The target was a YlxR domain-containing protein from the Terrabacteria group: MSPKKIPQRMCLGCKQMKPKKELIRVVRAPDGSIFIDLTGKKSGRGAYFCRDPKCFDKALKEDRLSKALDCSIDKDTIERLKEEVIESEAL

The starting design was a helical minibinder of 87 residues: SEEELRRLVEEIIRMQEEILREIAAGRRNVRRVIEMVRRIWRKLAEIGDPLEGIYRILFRNFREIVREVRRVAAENAAAGGEDDEDQ

Predicted structure:
Amino acid sequence: MSPKKIPQRMCLGCKQMKPKKELIRVVRAPDGSIFIDLTGKKSGRGAYFCRDPKCFDKALKEDRLSKALDCSIDKDTIERLKEEVIESEAL
Amino acid sequence: SEEELRRLVEEIIRMQEEILREIAAGRRNVRRVIEMVRRIWRKLAEIGDPLEGIYRILFRNFREIVREVRRVAAENAAAGGEDDEDQ
């Protein structure tokens, strides 16, 4: 079978290419809502980062995430996204 | 500072040990354990770069704890919460 067909994305935190399954996806949906996409199938522009607290902290900064999603993101949205990540990674 | 980092590391270790004791005791306080796991995630995120070796050990232990908590949570959900009708 095809051993080299593993989808990869760049982690917004460490900037390394990682298998997509090892990454958390943040999506900006067409309606402008921003959330953690646990399915990987939600429509919209996505940004990815490792399931590692160090990458979580680096990736979920206002300026870095705004650039990746091509939109303005305020601190309240960043804090909500952080809570969503923590809930999903703990269970 | 080094003292702040050392305190943070010691706190993370104490929290990890507490979670393991809760699991070993068989108590069904899954929500409390999940909350403690979430606190450890936040504290790990506060660790900077200066103690890479220590971070890797703490994060590896943390991943094992998450694996155990997920197992316990899944067993609790499959049993229908607290009540077991097998009596």

The site combined the target's nonpolar Pro53, Phe56 and Ile86 with charged neighbors, including Asp52, Lys54 and an acidic stretch from Glu79 to Glu89. The binder's second helix laid Trp41 on the nonpolar patch, while the following loop and the third helix met target Lys54 through Asp49, Glu52 and Tyr55. All structures and outcomes described here were predicted, not measured. Each mutant of the binder was compared with the reference, meaning the best design so far, initially the starting one.

Given glutamate in place of Arg38 and leucine in place of Ala45, the first mutant was expected to fall far short of the reference in binding. Both positions lay in the second helix, where Arg38 had rested on target Ile86 and Glu87, and Ala45 on target Pro53 and Phe56. The mutant could not be placed reliably, but a carboxylate may have been repelled by the acidic stretch.

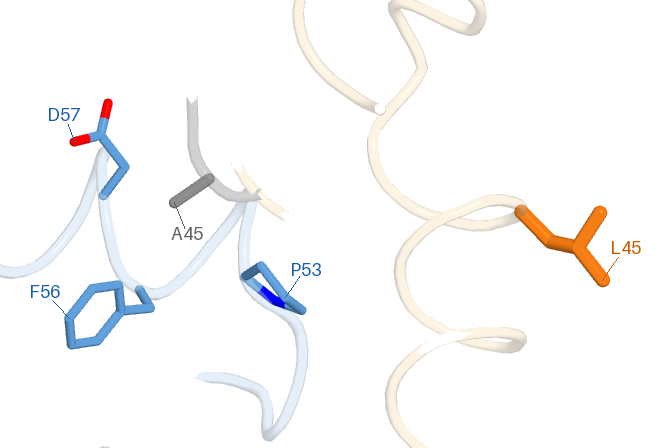
Leucine in place of Ala45 near target Pro53, Phe56 and Asp57, with the old side chain gray, the new one orange and target residues blue. Each close-up shows one of several predicted models, with close polar atoms joined by dashes; the text counts only contacts that most of the models share.

Asparagine in place of Arg38, with glutamate in place of Val66, seemed highly unfavorable to predicted binding. Val66, in the third helix, had only grazed target Glu89 and Ala90. No dependable complex emerged, leaving repulsion from target Glu89 as one possible cause.

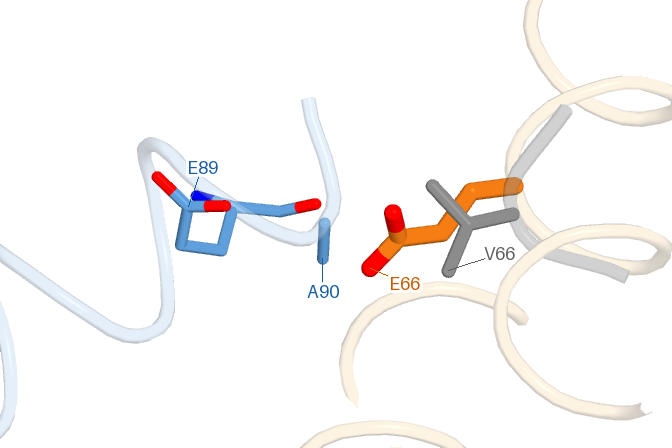
Glutamate in place of Val66, near target Glu89 and Ala90.

The modelled interaction of the mutant with proline in place of Leu44 and valine in place of Ala45 lost much strength against the reference. Both original residues had touched target Pro53, and the new contacts were uncertain. Proline, which lacks the amide hydrogen used in helical hydrogen bonds, may have distorted the second helix.

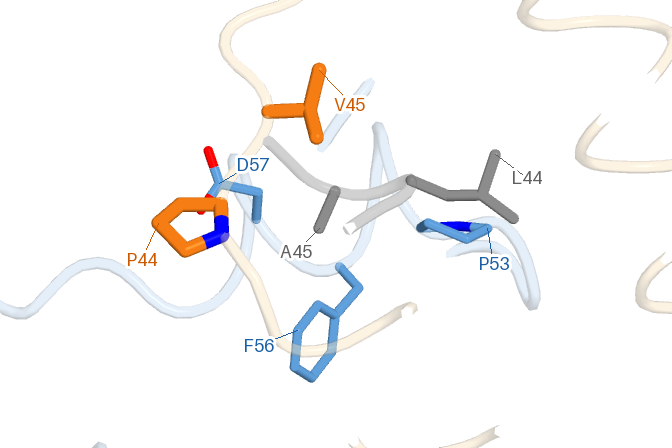
Proline in place of Leu44 and valine in place of Ala45, near target Pro53, Phe56 and Asp57.

With leucine in place of Val37 and asparagine in place of Arg42, the predicted association improved greatly. The binder shifted, and position 37 moved from target Ala90 to Ile86. Arg42 had formed a salt bridge with target Glu83, whereas Asn42 hydrogen-bonded to target Glu79 and Lys82. Binder Ile34 also left target Leu91 for Glu83 and Glu87. The pair probably seated the second helix better, and this mutant became the reference.

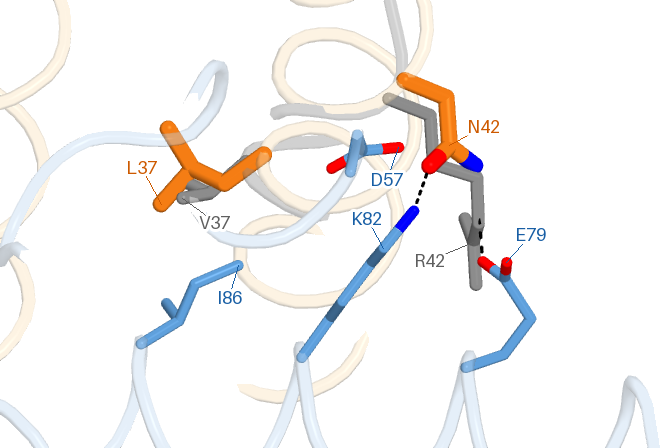
Leucine in place of Val37 and asparagine in place of Arg42, near target Glu79, Lys82 and Ile86.

After glutamine was put in place of both Leu37 and Asn42, the computed affinity was far lower. No trustworthy arrangement was found. A polar amide presumably suited target Ile86 less well than leucine had, and the longer side chain at 42 may have misaligned the hydrogen bonds to target Glu79 and Lys82.

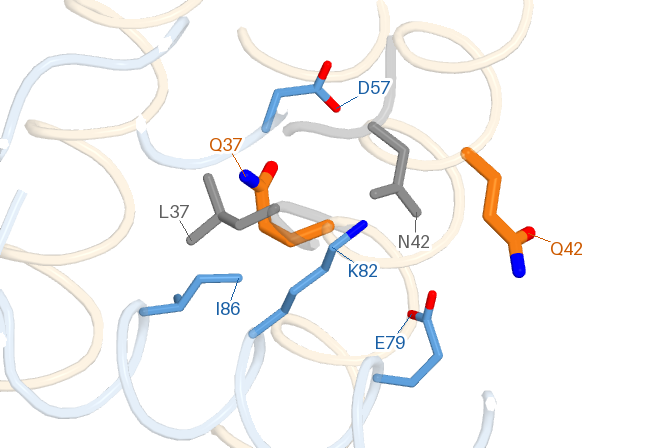
Glutamine in place of both Leu37 and Asn42, near target Glu79, Lys82 and Ile86.

With valine in place of Leu37 and tyrosine in place of Arg38, the binder was predicted to underperform the reference by a wide margin. Val37 still reached target Ile86. Tyr38 replaced arginine's salt bridges to target Glu79 and Glu83 with a hydrogen bond to Glu79, while binder Asn42 lost its own bond to that residue. Either the bulky ring or the shorter valine could have loosened the fit.

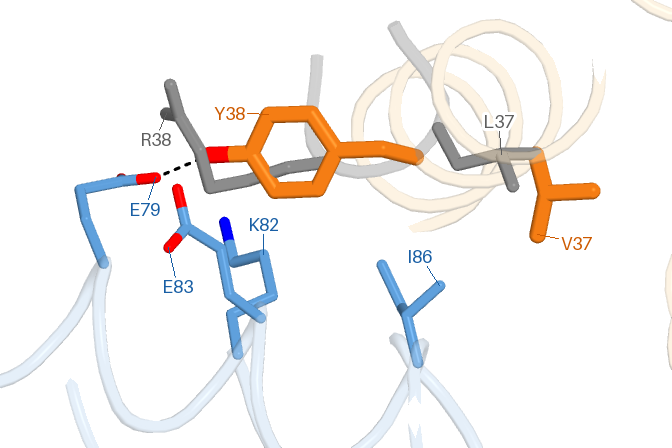
Valine in place of Leu37 and tyrosine in place of Arg38, near target Glu79, Lys82, Glu83 and Ile86.

Given lysine in place of both Ile34 and Arg70, the mutant was expected to bind far more weakly than the reference. Lys34 formed a salt bridge with target Glu87 but gave up isoleucine's packing on target Glu83, Ile86 and Glu87. In the third helix, position 70 moved its hydrogen bonding from the backbone of target Ser88 and Leu91 to that of Glu87. Binder Arg38 also lost its bridge to target Glu79, and the new charge pair apparently did not repay these losses.

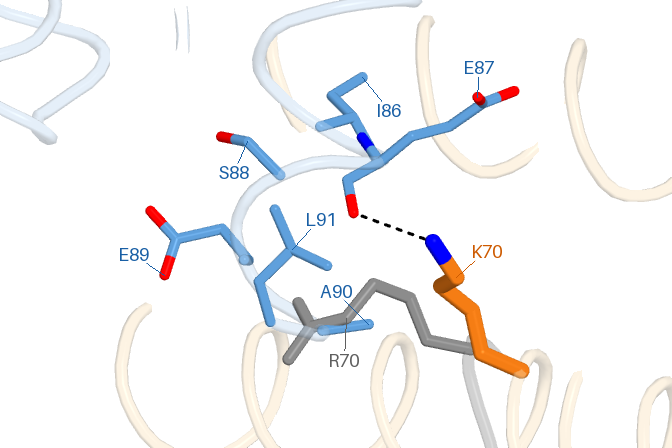
Lysine in place of Arg70, near target Glu87, Ser88, Glu89 and Leu91.

Arginine in place of Leu37, with tyrosine in place of Arg70, appeared very unfavorable to computed binding. The bound geometry was unresolved. Plausibly, a charge was poorly accommodated against target Ile86, and a rigid ring could not follow arginine to the target's backbone.

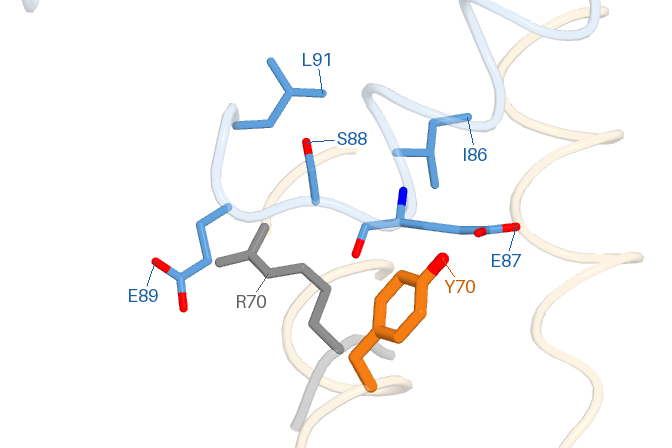
Tyrosine in place of Arg70, near target Ser88, Glu89 and Leu91.

The predicted interaction of the mutant with aspartate in place of Asn42 and methionine in place of Tyr55 weakened sharply. Tyr55 had hydrogen-bonded to target Asp52 and the backbone of Lys54, a role methionine is ill equipped to fill. Aspartate may also have repelled target Glu79, although there was no reliable structure to confirm this.

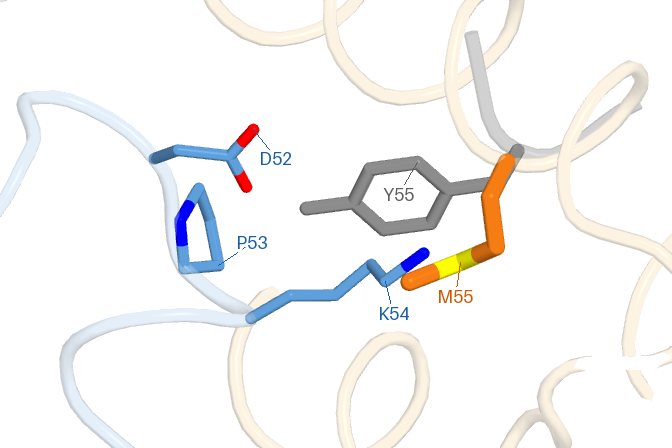
Methionine in place of Tyr55, near target Asp52, Pro53 and Lys54.

With valine in place of Ile34 and glutamate in place of Arg38, the modelled association deteriorated severely. The binder found no convincing position. Valine shortened a packing side chain, while glutamate probably turned arginine's attraction to target Glu79 and Glu83 into repulsion.

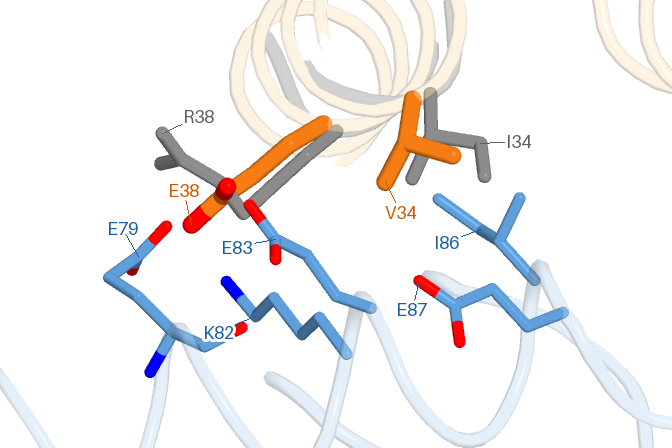
Valine in place of Ile34 and glutamate in place of Arg38, near target Glu79, Glu83, Ile86 and Glu87.

After proline was put in place of Asp49 and glutamate in place of Tyr55, the expected affinity was much lower. The mutations removed the loop's salt bridge to target Lys54 and the ring that had lain against target Asp52 and Lys54. New contacts could not be assigned, but this end of the interface had probably lost its anchorage.

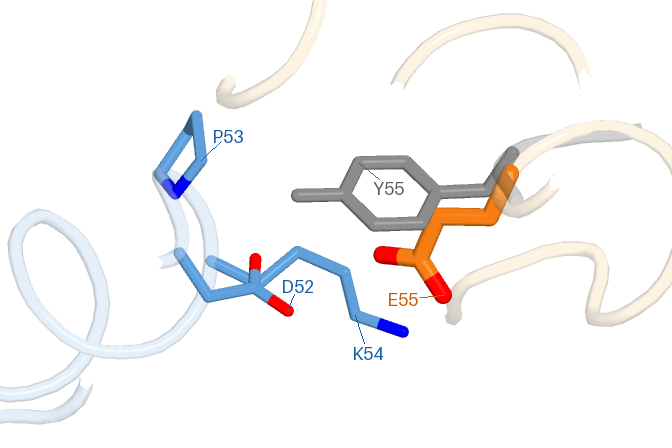
Glutamate in place of Tyr55, near target Asp52, Pro53 and Lys54.

With leucine in place of Glu35 and threonine in place of Arg38, the binder underperformed the reference in predicted binding. Leu35 leaned on target Glu83, which glutamate had scarcely reached. Thr38 touched target Lys82, Glu83 and Ile86 but lacked arginine's salt bridges. Hydrogen bonds from binder Trp41 to target Asp57 and from binder Arg67 to the backbone of target Leu91 also disappeared, perhaps offsetting the added packing.

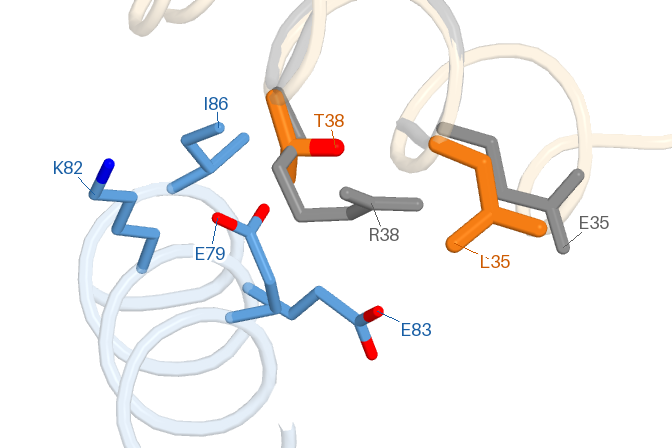
Leucine in place of Glu35 and threonine in place of Arg38, near target Lys82, Glu83 and Ile86.

Given asparagine in place of Leu37 and glutamine in place of Arg38, the mutant was expected to fall far below the reference in affinity. Its placement remained uncertain. Neutral amides offered neither leucine's nonpolar surface for target Ile86 nor arginine's charge for the target's glutamates, and may have supplied little in return.

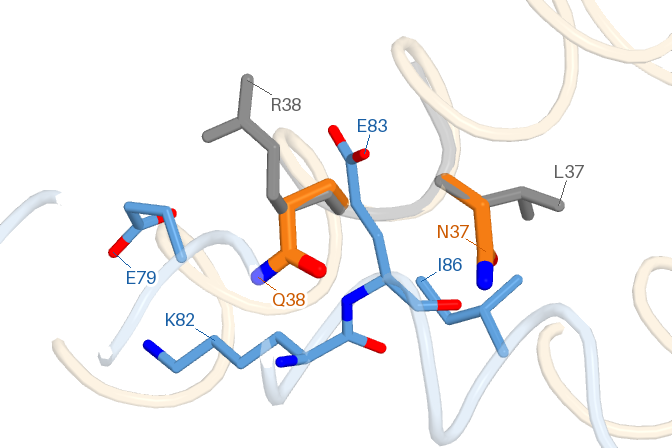
Asparagine in place of Leu37 and glutamine in place of Arg38, near target Glu79, Glu83 and Ile86.

Arginine in place of Ile34, with aspartate in place of Tyr55, seemed strongly unfavorable to modelled binding. Of isoleucine's partners, Arg34 retained only target Glu87. Asp55 made a salt bridge to target Lys54 but lost tyrosine's packing and its hydrogen bond to target Asp52. A charge pair again appeared to be a poor exchange for a fitted side chain.

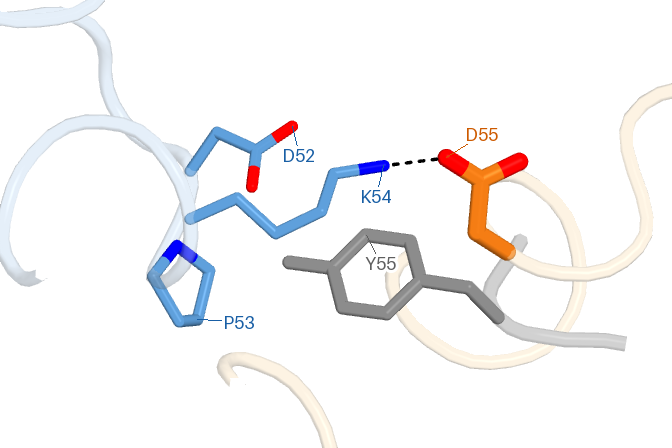
Aspartate in place of Tyr55, near target Asp52, Pro53 and Lys54.

The computed interaction of the mutant with valine in place of Ala45 and methionine in place of Arg70 gained strength over the reference. Val45 kept alanine's contact with target Asp57 and added Pro53. Met70 gave up arginine's backbone hydrogen bonds and lay against target Glu87 and Glu89, while binder Trp41, Phe59 and Phe62 gained contact with target Leu91. Broader nonpolar packing probably outweighed the lost hydrogen bonds, although neither mutation could be credited alone. This mutant became the reference.

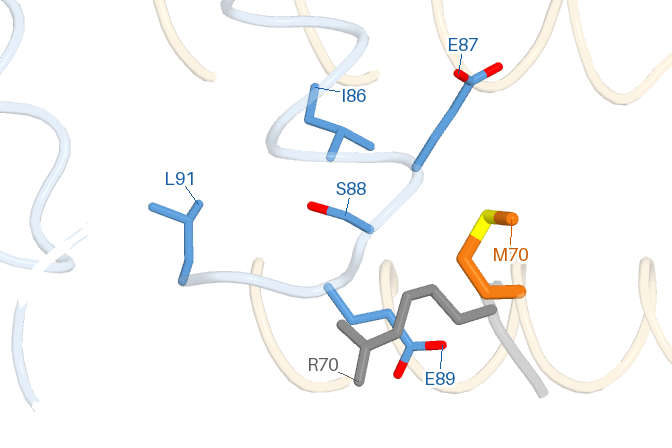
Methionine in place of Arg70, near target Glu87, Glu89 and Leu91.

With lysine in place of Ile34 and aspartate in place of Glu35, the predicted association deteriorated. Lys34 bridged to target Glu87 but lost isoleucine's contact with Glu83. Asp35 withdrew from the like charge of target Glu83 and made no lasting contact. Both changes looked electrostatically helpful, which suggested that the packing at 34 mattered more.

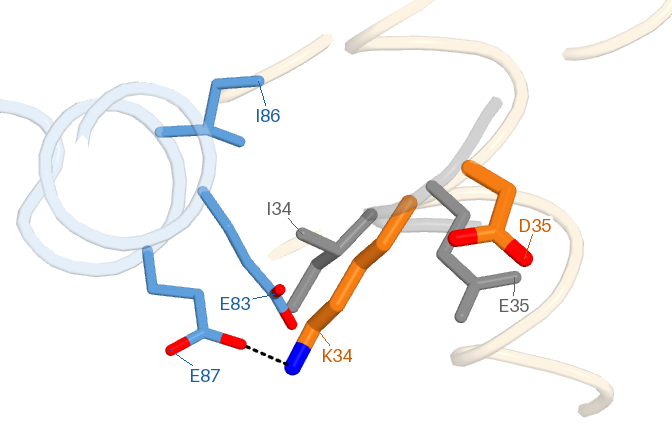
Lysine in place of Ile34 and aspartate in place of Glu35, near target Glu83, Ile86 and Glu87.

After valine was put in place of Arg38 and alanine in place of Gly48, the computed affinity was higher. Val38 kept contact with target Lys82 and Glu83 without arginine's salt bridges, and Ala48 rested on target Lys54, which glycine had only brushed. Binder Trp41 regained its hydrogen bond to target Asp57, though binder Asn42 and Glu52 lost their links to target Glu79 and Lys54, respectively. Compact packing, or alanine's greater preference for a helix, may have compensated. Both mutations passed into the reference.

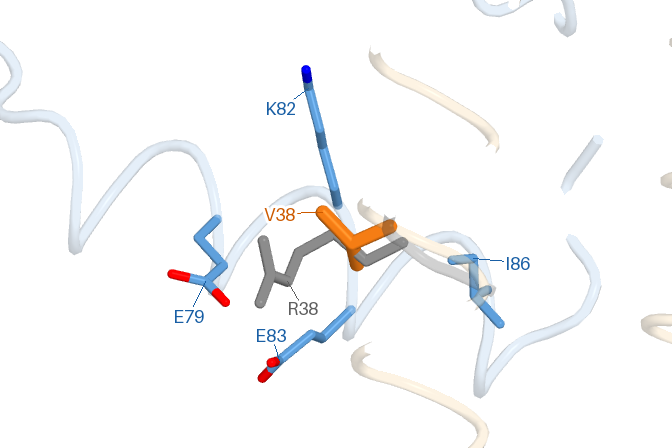
Valine in place of Arg38, near target Glu79, Lys82, Glu83 and Ile86.

With arginine in place of Ile34 and tryptophan in place of Val45, the binder was predicted to underperform the reference greatly. Arg34 exchanged packing for salt bridges with target Glu83 and Glu87. Trp45 left target Pro53 and spread over target Lys54, Asp57, Lys58 and Lys61, while binder Val38 lost contact with target Lys82. The indole may have been too large for the space valine had filled.

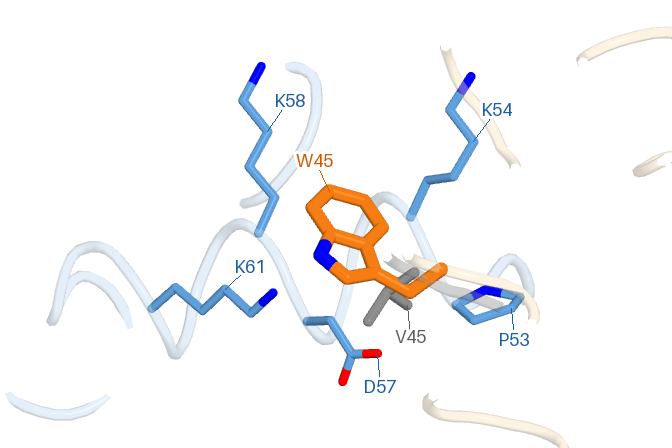
Tryptophan in place of Val45, near target Pro53, Lys54, Asp57, Lys58 and Lys61.

The best design overall, predicted to bind far better than the start, carried Leu37, Val38, Asn42, Val45, Ala48 and Met70: SEEELRRLVEEIIRMQEEILREIAAGRRNVRRVIEMLVRIWNKLVEIADPLEGIYRILFRNFREIVREVMRVAAENAAAGGEDDEDQ

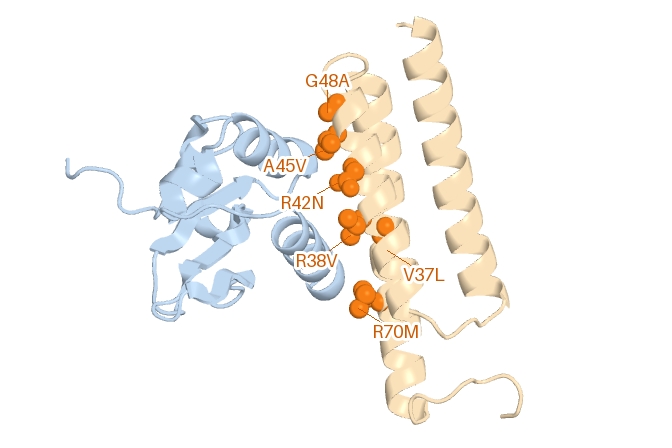
The final complex, with the target pale blue, the binder pale orange and side chains that differ from the start as orange spheres.

The predictions favored an interface centered on binder Trp41, which was never varied and covered target Pro53, Phe56, Val85, Ile86 and Leu91, supported by binder Phe59 and Phe62. Around it they preferred nonpolar side chains of modest size, even beside charged residues: Ile34, Leu37 and Val38 along the target's acidic helix, Val45 at target Pro53, Ala48 at target Lys54 and Met70 near the target's tail. The favored polar contacts joined binder Asn42 to target Lys82, binder Asp49 to target Lys54, and binder Tyr55 to target Asp52 and the backbone of Lys54.

Because the mutations came in pairs, individual preferences remained inferences. Within that limit, the predictions favored avoiding positive charge at binder position 34, polar side chains at 37, acids at 38 and 42, proline at 44, large side chains at 45 and replacement of Tyr55. Despite the target's many charges, they generally favored close packing over additional salt bridges.